Engineer: The target is a bacterial cyclophilin-like domain-containing protein: MHSITLLLGGKTLVASLEDNSASRDFLALLPLELELSDYGASEKIADLPKKLSTLDVPSGHSAKVGDLTYYAPWGNLAIFYRDHGYAQGLIPLGRIDTGKELMKFSGKQEIRIEKSGLIESKQLKSHFNKE

The starting minibinder is: MRVTLEEVIREFEERMAGSPEEFERRAAELLSLIERYARDYGIDEARVRYLFLYNVKDYVRGEITAEELREIMRQILEPPLRVYQ

Backbone model:
């Protein structure tokens, strides 16, 4: 699992990537600056600059609130803020661990996505230990 | 033949002219048309069905406005992604 950071309107969200071919390709694209748009009152979407590999991924997925996914037919990132029924071609990349409620915003919003790194993970663990 | 975007929008707007309850009664034919449109343009039918039904229920319950439903329908028919430019 790799930790990533999403910077949305001056706020920080923390997410974890699964280990599959699509998530590894996604990680290799970081850092990214994207414009999120709403889709279907259920998800925020943005084009990715490259298609991700789907060699070892399931054919579809039922998304839950906070899921980071890739919709292979269109080649977009999709971040869910409502549950979604099974969709063929929807590939799990990971999930938001902290701050997923911030995905419920109106209008278009720029987001920066970057690798969190091992130092950031240690700092988060140290903060919990310090109370 | 292929279902056009103009056809779908026309049928949607005709139903929006009535009450939300009337819209719901006439929704099945519109959903069938939207699913045919989705097949023709490479949009997954199951996603379109799920999103349509979910948001029509919210509209009928008064949880979203007619204008909000219009925007959602535009998104379903014309996703804001480069593949539909």
């Amino acid at each position: 699992m790799h930790s990533i950071t999403l910077l949305l309107g001056g706020k920080t969200l923390v997410a974890s990537l699964e280990d599959n071919s699509a998530s590894r390709d996604f990680l290799a694209l970081l850092p990214l600056e994207l414009e999120l748009s709403d889709y279907g009152a259920s998800e925020k979407i943005a084009d990715l600059p490259k298609k991700l590999s789907t060699l070892d991924v399931p054919s579809g997925h039922s998304a839950k609130v906070g899921d980071l996914t890739y919709y292979a037919p269109w080649g977009n990132l999709a971040i869910f803020y409502r549950d979604h029924g099974y969709a063929q071609g929807l590939i799990p990349l990971g999930r938001i661990d902290t701050g997923k409620e911030l995905m419920k915003f109106s209008g278009k919003q720029e987001i920066r996505i970057e690798k969190s790194g091992l130092i950031e993970s240690k700092q988060l663990k140290s903060h919990f230990n310090k109370e | 033949m292929r279902v056009t975007l103009e056809e779908v929008i026309r049928e949607f707007e005709e139903r929006m002219a009535g009450s939300p309850e009337e819209f719901e009664r006439r929704a099945a034919e519109l959903l069938s048309l939207i699913e045919r449109y989705a097949r023709d343009y490479g949009i997954d039918e199951a996603r379109v069905r799920y999103l349509f039904l979910y948001n029509v229920k919210d509209y009928v319950r008064g949880e979203i406005t007619a204008e909000e439903l219009r925007e959602i329908m535009r998104q379903i028919l014309e996703p804001p992604l480069r593949v539909y430019q």

Analyst: Every structure and binding outcome here is a computed prediction, not a measurement.

Engineer: How does the binder fare with p.Arg47Ile/p.Tyr50Met/p.Leu51Tyr? In helix 3, Arg47 forms a salt bridge with target Glu43 and a hydrogen bond with target His84. Tyr50 bonds to the backbone of target Asp83, and Leu51 rests against target Tyr39 and Gly40.

Analyst: This candidate ranks far lower than the parent sequence, with no reliable placement on the target. Isoleucine cannot make arginine's polar contacts, and tyrosine may crowd position 51.

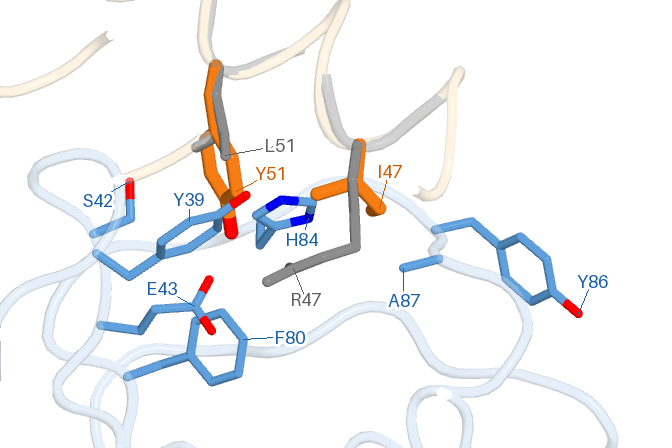
Replacements p.Arg47Ile/p.Leu51Tyr are overlaid on the earlier pose near target Tyr39, Glu43 and His84, with old side chains gray, new ones orange and target residues blue. Dashes in these pictures mark polar contacts in a single prediction; some don't hold up in repeat predictions, and the text doesn't count them.

Engineer: What about p.Tyr54Ser/p.Ile72Val/p.Pro80Val? Tyr54 lies against target Arg82, while in helix 4, Ile72 covers target Gly40 and Ala41 and Pro80 meets target Ile45.

Analyst: It ranks lower, and its position is uncertain. The shorter side chains at 54 and 72 may leave gaps.

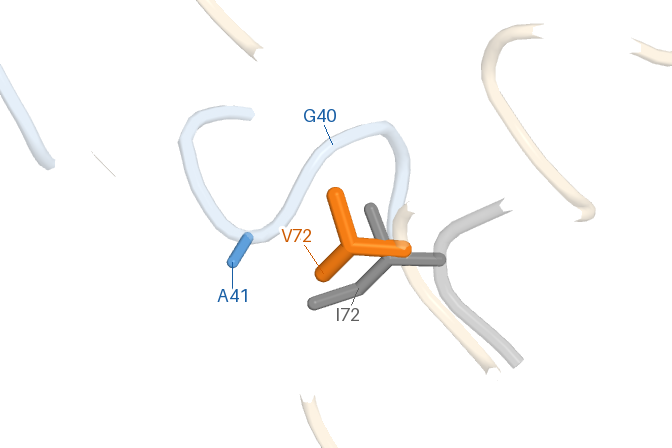
Replacement p.Ile72Val appears beside target Gly40 and Ala41.

Engineer: And p.Glu14Arg/p.Arg47Lys/p.Pro80Leu? Glu14, in helix 1, has no stable contact; Arg47 pairs with target Glu43, and Pro80 touches target Ile45.

Analyst: The ranking is much lower, without a dependable pose. Lysine keeps the charge, so arginine's flat, hydrogen-bonding tip may matter, though the other replacements could be responsible.

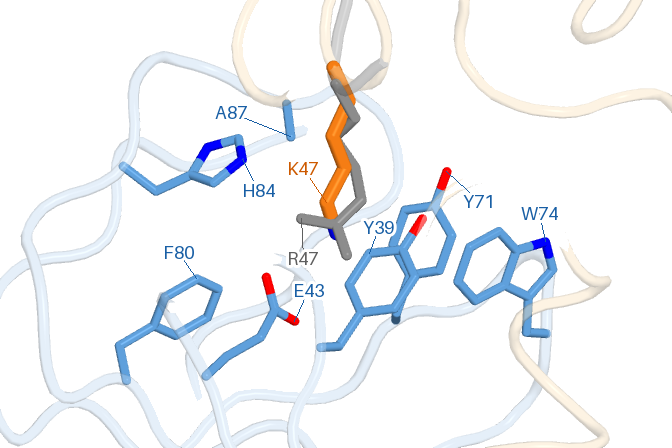
Replacement p.Arg47Lys is overlaid on the earlier pose near target Glu43 and His84.

Engineer: What happens with p.Ile76Lys/p.Leu81Val/p.Tyr84Ala in helix 4? Ile76 grazes target Tyr39, Tyr84 grazes target Trp74, and Leu81 nestles among target Ile45, Ala46, Asp47 and Asn76.

Analyst: That candidate lands far lower and cannot be placed with confidence. Valine may lack leucine's reach, and lysine may be unwelcome beside the target's aromatic ring.

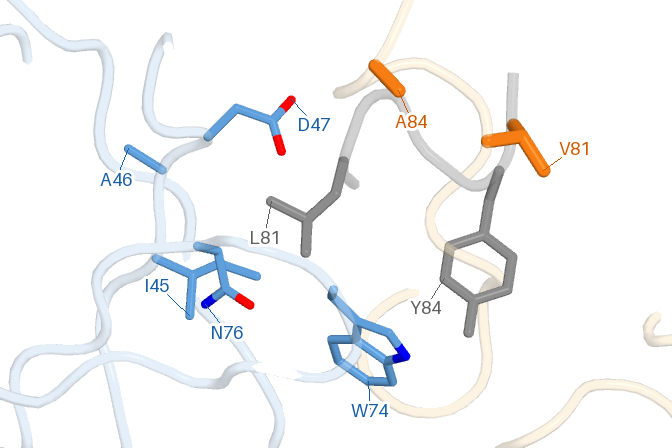
Replacements p.Leu81Val/p.Tyr84Ala are overlaid on the earlier pose near target Ile45 and Trp74.

Engineer: How about p.Arg47Asp/p.Asp58Gln? These helix 3 residues form salt bridges with target Glu43 and Arg82, respectively.

Analyst: It ranks far lower, with its contacts unresolved. Presumably both bridges are lost, and the new aspartate may repel target Glu43.

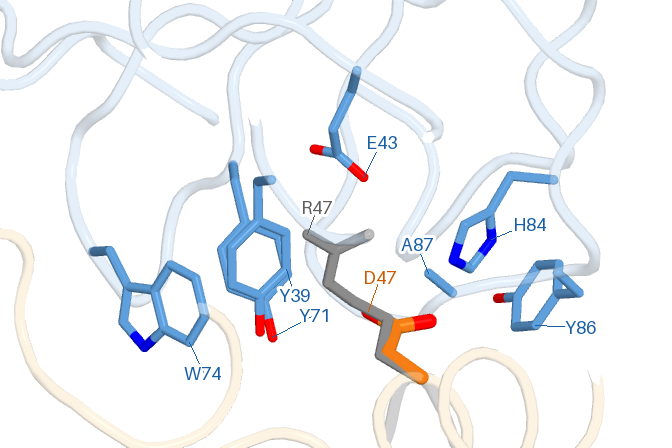
Replacement p.Arg47Asp is overlaid on the earlier pose near target Glu43 and Tyr71.

Engineer: And p.Tyr50Phe/p.Leu51Tyr/p.Asn55Leu? Tyr50 and Asn55 hydrogen-bond to the target backbone at Asp83 and Gly40, respectively, and Leu51 meets target Tyr39 and Gly40.

Analyst: This ranks much lower, and no trustworthy pose emerges. Leucine's side chain cannot supply asparagine's hydrogen bond, and tyrosine may fit poorly at 51.

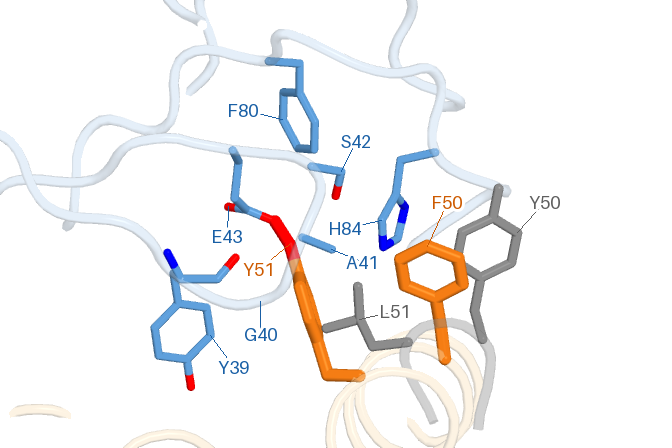
Replacements p.Tyr50Phe/p.Leu51Tyr appear with target Tyr39, Gly40 and His84.

Engineer: What of p.Tyr50Phe/p.Tyr54Leu? Besides its hydrogen bond, Tyr50 lies over target His84 and Gly85; Tyr54 leans on target Arg82.

Analyst: It ranks higher and becomes the parent sequence. Phe50 loses the hydrogen bond but stays against target His84, and Leu54 still contacts target Arg82. Nonpolar packing appears sufficient here, although neither replacement can take the credit alone.

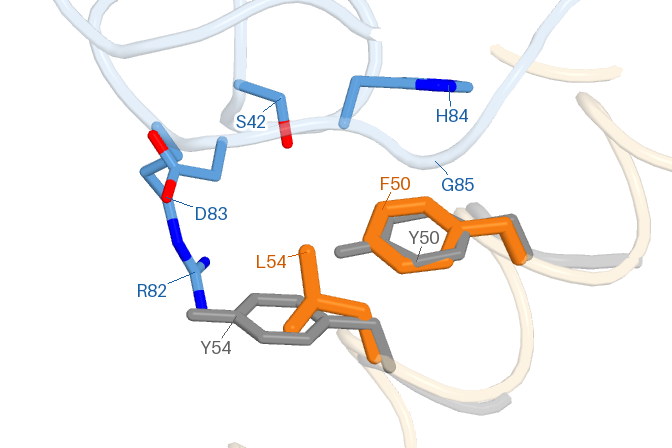
Replacements p.Tyr50Phe/p.Tyr54Leu appear with target Arg82, Asp83 and His84.

Engineer: How does p.Ala28Pro/p.Pro80Ala do? Ala28, in helix 2, has no lasting target contact, and Pro80 rests on target Ile45.

Analyst: It ranks lower. Neither new residue holds a contact. Binder Ile76 loses a backbone hydrogen bond to target Tyr39, Pro79 leaves that same residue, and Leu81 leaves target Ile45. Proline may distort helix 2 and shift the interface indirectly.

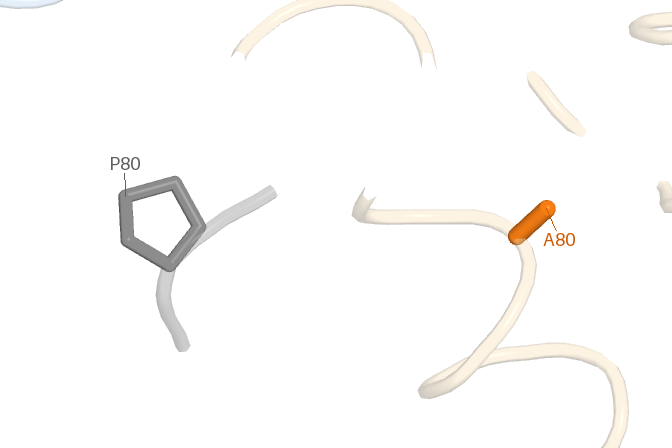
Replacement p.Pro80Ala is shown with the old binder overlaid on the new pose and no target residue near enough to draw.

Engineer: And p.Asn55Gln/p.Asp58Thr? Asn55 bonds to the backbone of target Gly40, and Asp58 pairs with target Arg82.

Analyst: The pair ranks far lower, leaving the pose in doubt. Glutamine may be too long for that hydrogen bond, and threonine has no charge for the bridge.

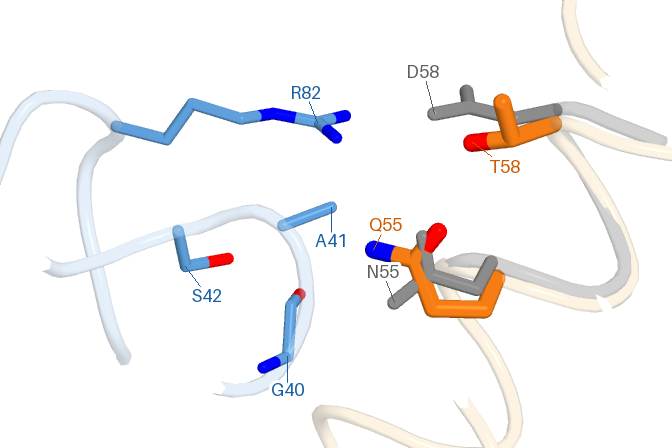
Replacements p.Asn55Gln/p.Asp58Thr are overlaid on the earlier pose near target Gly40 and Arg82.

Engineer: What about p.Phe50Gln/p.Ile72Gln/p.Leu81Met? Phe50 touches target His84, Ile72 covers target Gly40 and Ala41, and Leu81 occupies the patch around target Ile45 and Trp74.

Analyst: It comes out much lower, with no reliable arrangement. Placing polar glutamines at two packing positions is a plausible cause.

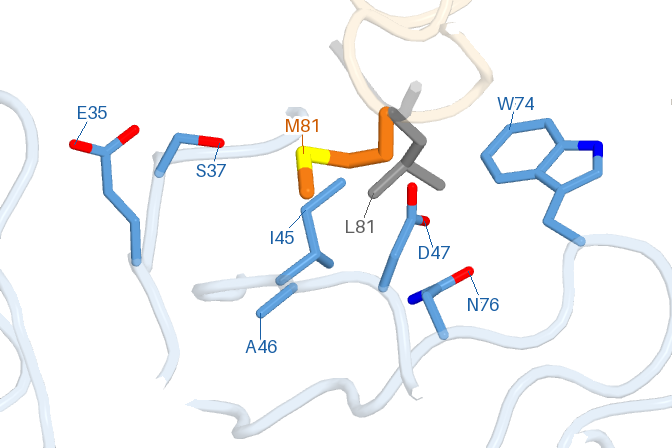
Replacement p.Leu81Met appears with target Ile45, Asp47 and Trp74.

Engineer: And p.Arg47Gly/p.Asp58Phe/p.Ile76Val? Arg47 and Asp58 bridge to target Glu43 and Arg82, while Ile76 makes a backbone hydrogen bond to target Tyr39.

Analyst: This ranks far lower, and its placement is unsettled. Removing both charges probably hurts, and glycine may also loosen helix 3.

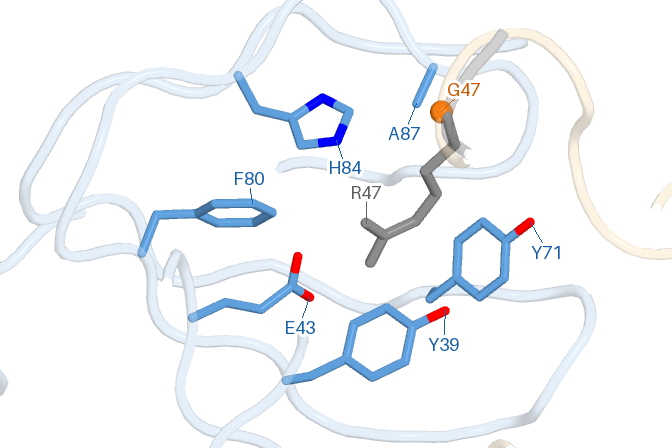
Replacement p.Arg47Gly is overlaid on the earlier pose near target Glu43 and His84.

Engineer: What happens with p.Pro79Glu/p.Pro80Ala/p.Val83His in helix 4? Pro79 touches target Tyr39 and Trp74, Pro80 target Ile45, and Val83 target Asp47.

Analyst: The candidate ranks higher, and all three replacements carry forward. Glu79 lies against target Tyr39, Ile45 and Trp74, despite the nearby like charge of target Asp47. His83 rests on target Trp74, which Ala80 only brushes.

Elsewhere, binder Arg82 gains a salt bridge with target Asp47, and Ile76 trades its hydrogen bond for packing against target Tyr39 and Gly40. Binder Gln75 loses its bond to target Gly40, and Arg47 its contact with target Ala87. Removing consecutive prolines may let the helix settle more favorably.

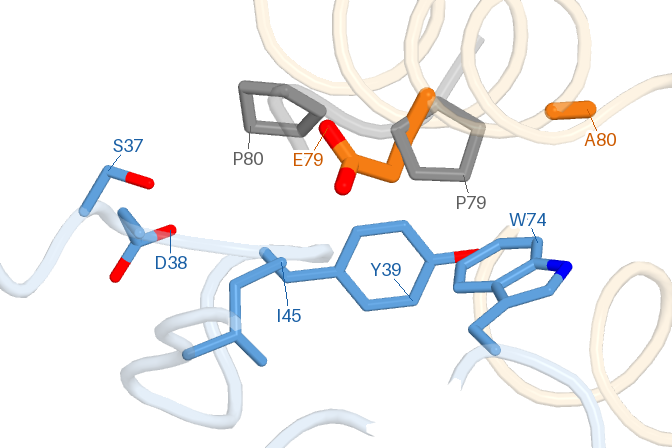
Replacements p.Pro79Glu/p.Pro80Ala appear with target Tyr39, Ile45 and Trp74.

Engineer: How about p.Ile76Val/p.Arg82Asp/p.His83Asn? Ile76 meets target Tyr39 and Gly40, binder Arg82 pairs with target Asp47, and His83 touches target Trp74.

Analyst: It ranks about level, so the parent sequence stays. Val76 retains target Tyr39 and Asn83 retains target Trp74, while Asp82 has no steady partner. That salt bridge therefore seems dispensable.

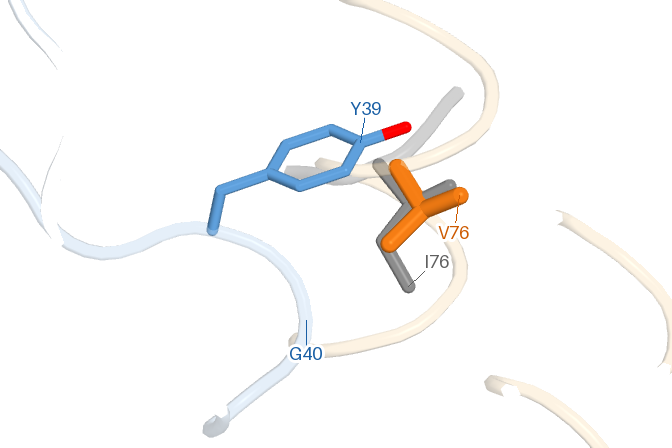
Replacement p.Ile76Val appears beside target Tyr39 and Gly40.

Engineer: And p.Asp44Leu/p.Phe50Arg/p.Leu51Phe? Loop residue Asp44 skims target Tyr71 and Gln88. Phe50 covers target His84 and Gly85, and Leu51 meets target Tyr39, Gly40 and His84.

Analyst: It ranks far lower, without a credible pose. Phenylalanine may be the wrong shape for 51, and arginine may suit the packing at 50 poorly.

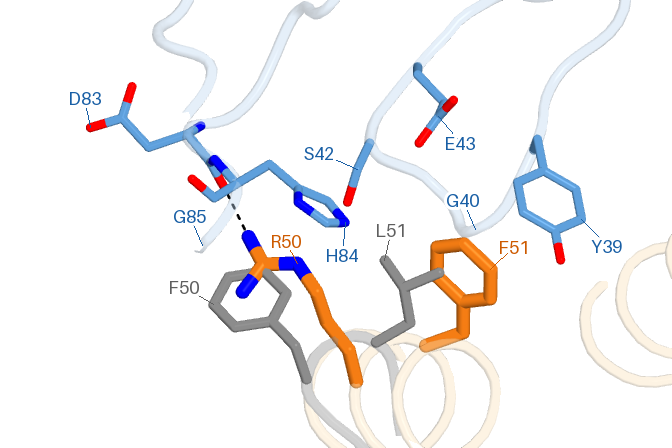
Replacements p.Phe50Arg/p.Leu51Phe appear with target Tyr39, Gly40 and His84.

Engineer: What of p.Leu51Thr/p.His83Met? Leu51 sits among target Tyr39, Gly40 and His84, and His83 against target Trp74.

Analyst: The result is a much lower rank and uncertain contacts. Smaller, polar threonine probably cannot reproduce leucine's fit, though the methionine may contribute.

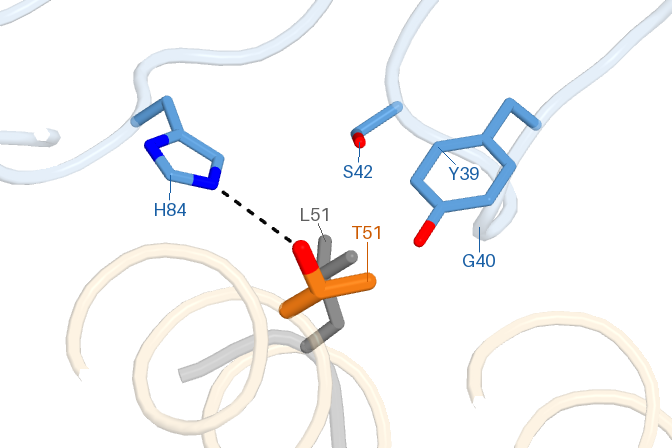
Replacement p.Leu51Thr appears with target Tyr39, Gly40 and His84.

Engineer: And p.Phe50Met/p.Leu51Gly/p.Leu54Ile? Leu51 has those same partners, Phe50 covers target His84 and Gly85, and Leu54 touches target Arg82.

Analyst: This one ranks lower. Met50 and Ile54 contact target His84, which Gly51 scarcely reaches. Binder Arg47 loses its hydrogen bond to that histidine, while Asp44 gains one to target Tyr71 and packs against target Tyr71 and Trp74. Those gains apparently fail to offset the losses along helix 3.

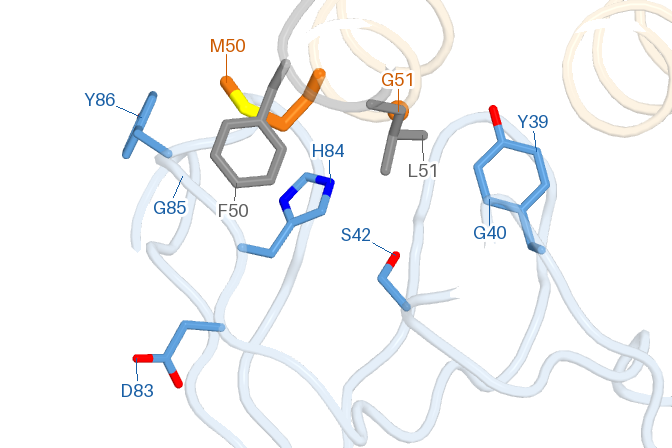
Replacements p.Phe50Met/p.Leu51Gly appear with target Tyr39, His84 and Gly85.

Engineer: How does p.Ile9Met/p.Ile43Leu/p.Thr65Ser do? Ile43, in a loop, rests on target Trp74. Ile9 in helix 1 and Thr65 in a loop have no stable target contacts.

Analyst: It ranks far higher and becomes the parent sequence. Leu43 still meets target Trp74, and Met9 and Ser65 gain no steady partners, so the contacts do not explain the improvement.

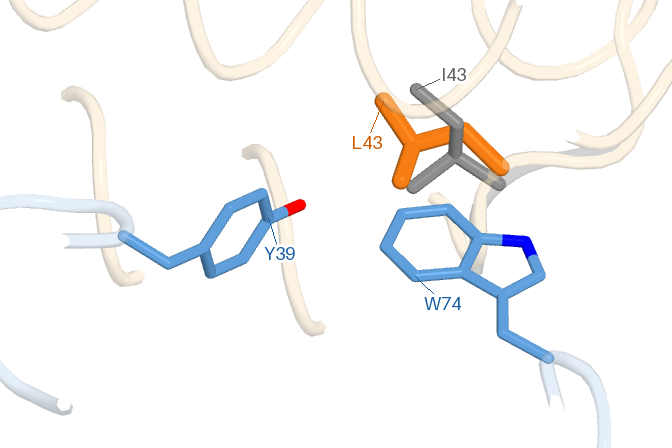
Replacement p.Ile43Leu appears with target Tyr39 and Trp74.

Engineer: Which design is best overall?

Analyst: That last candidate, which ranks far higher than the start and has a confidently predicted interface. It carries p.Ile9Met/p.Ile43Leu/p.Tyr50Phe/p.Tyr54Leu/p.Thr65Ser/p.Pro79Glu/p.Pro80Ala/p.Val83His.

Its sequence is: MRVTLEEVMREFEERMAGSPEEFERRAAELLSLIERYARDYGLDEARVRFLFLLNVKDYVRGEISAEELREIMRQILEEALRHYQ

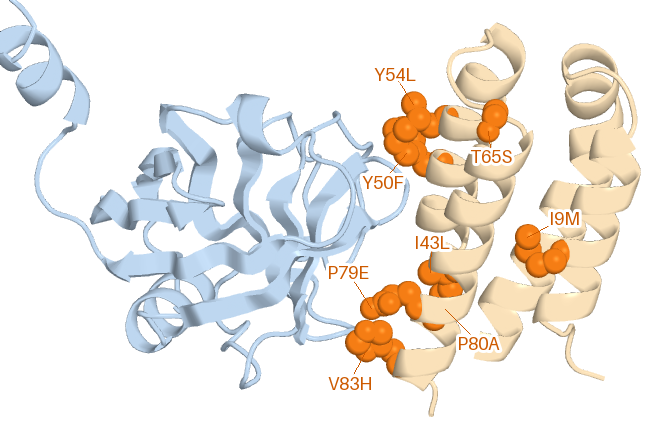
The whole final complex shows the target in pale blue, the binder in pale orange and side chains that differ from the start as orange spheres.

Engineer: What does this target want from a binder?

Analyst: Replacements always come in groups here, so individual roles are inferred. On helix 3, the predictions favor arginine at 47 for target Glu43 and His84, asparagine at 55 for the backbone of target Gly40, and aspartate at 58 for target Arg82. Between them, they favor nonpolar packing: Phe50 on target His84, Leu51 on target Tyr39 and Gly40, and Leu54 along target Arg82.

They also favor aliphatic side chains at 72 and 76 over target Tyr39 to Ala41, and a helix 4 without its proline pair. Binder Leu43, Glu79 and His83 gather around target Trp74. Candidates rank lower when they give up the polar anchors at 47, 55 or 58, make 51 aromatic or small, put glutamine or arginine at 50, or add proline to helix 2, so those are the changes to avoid.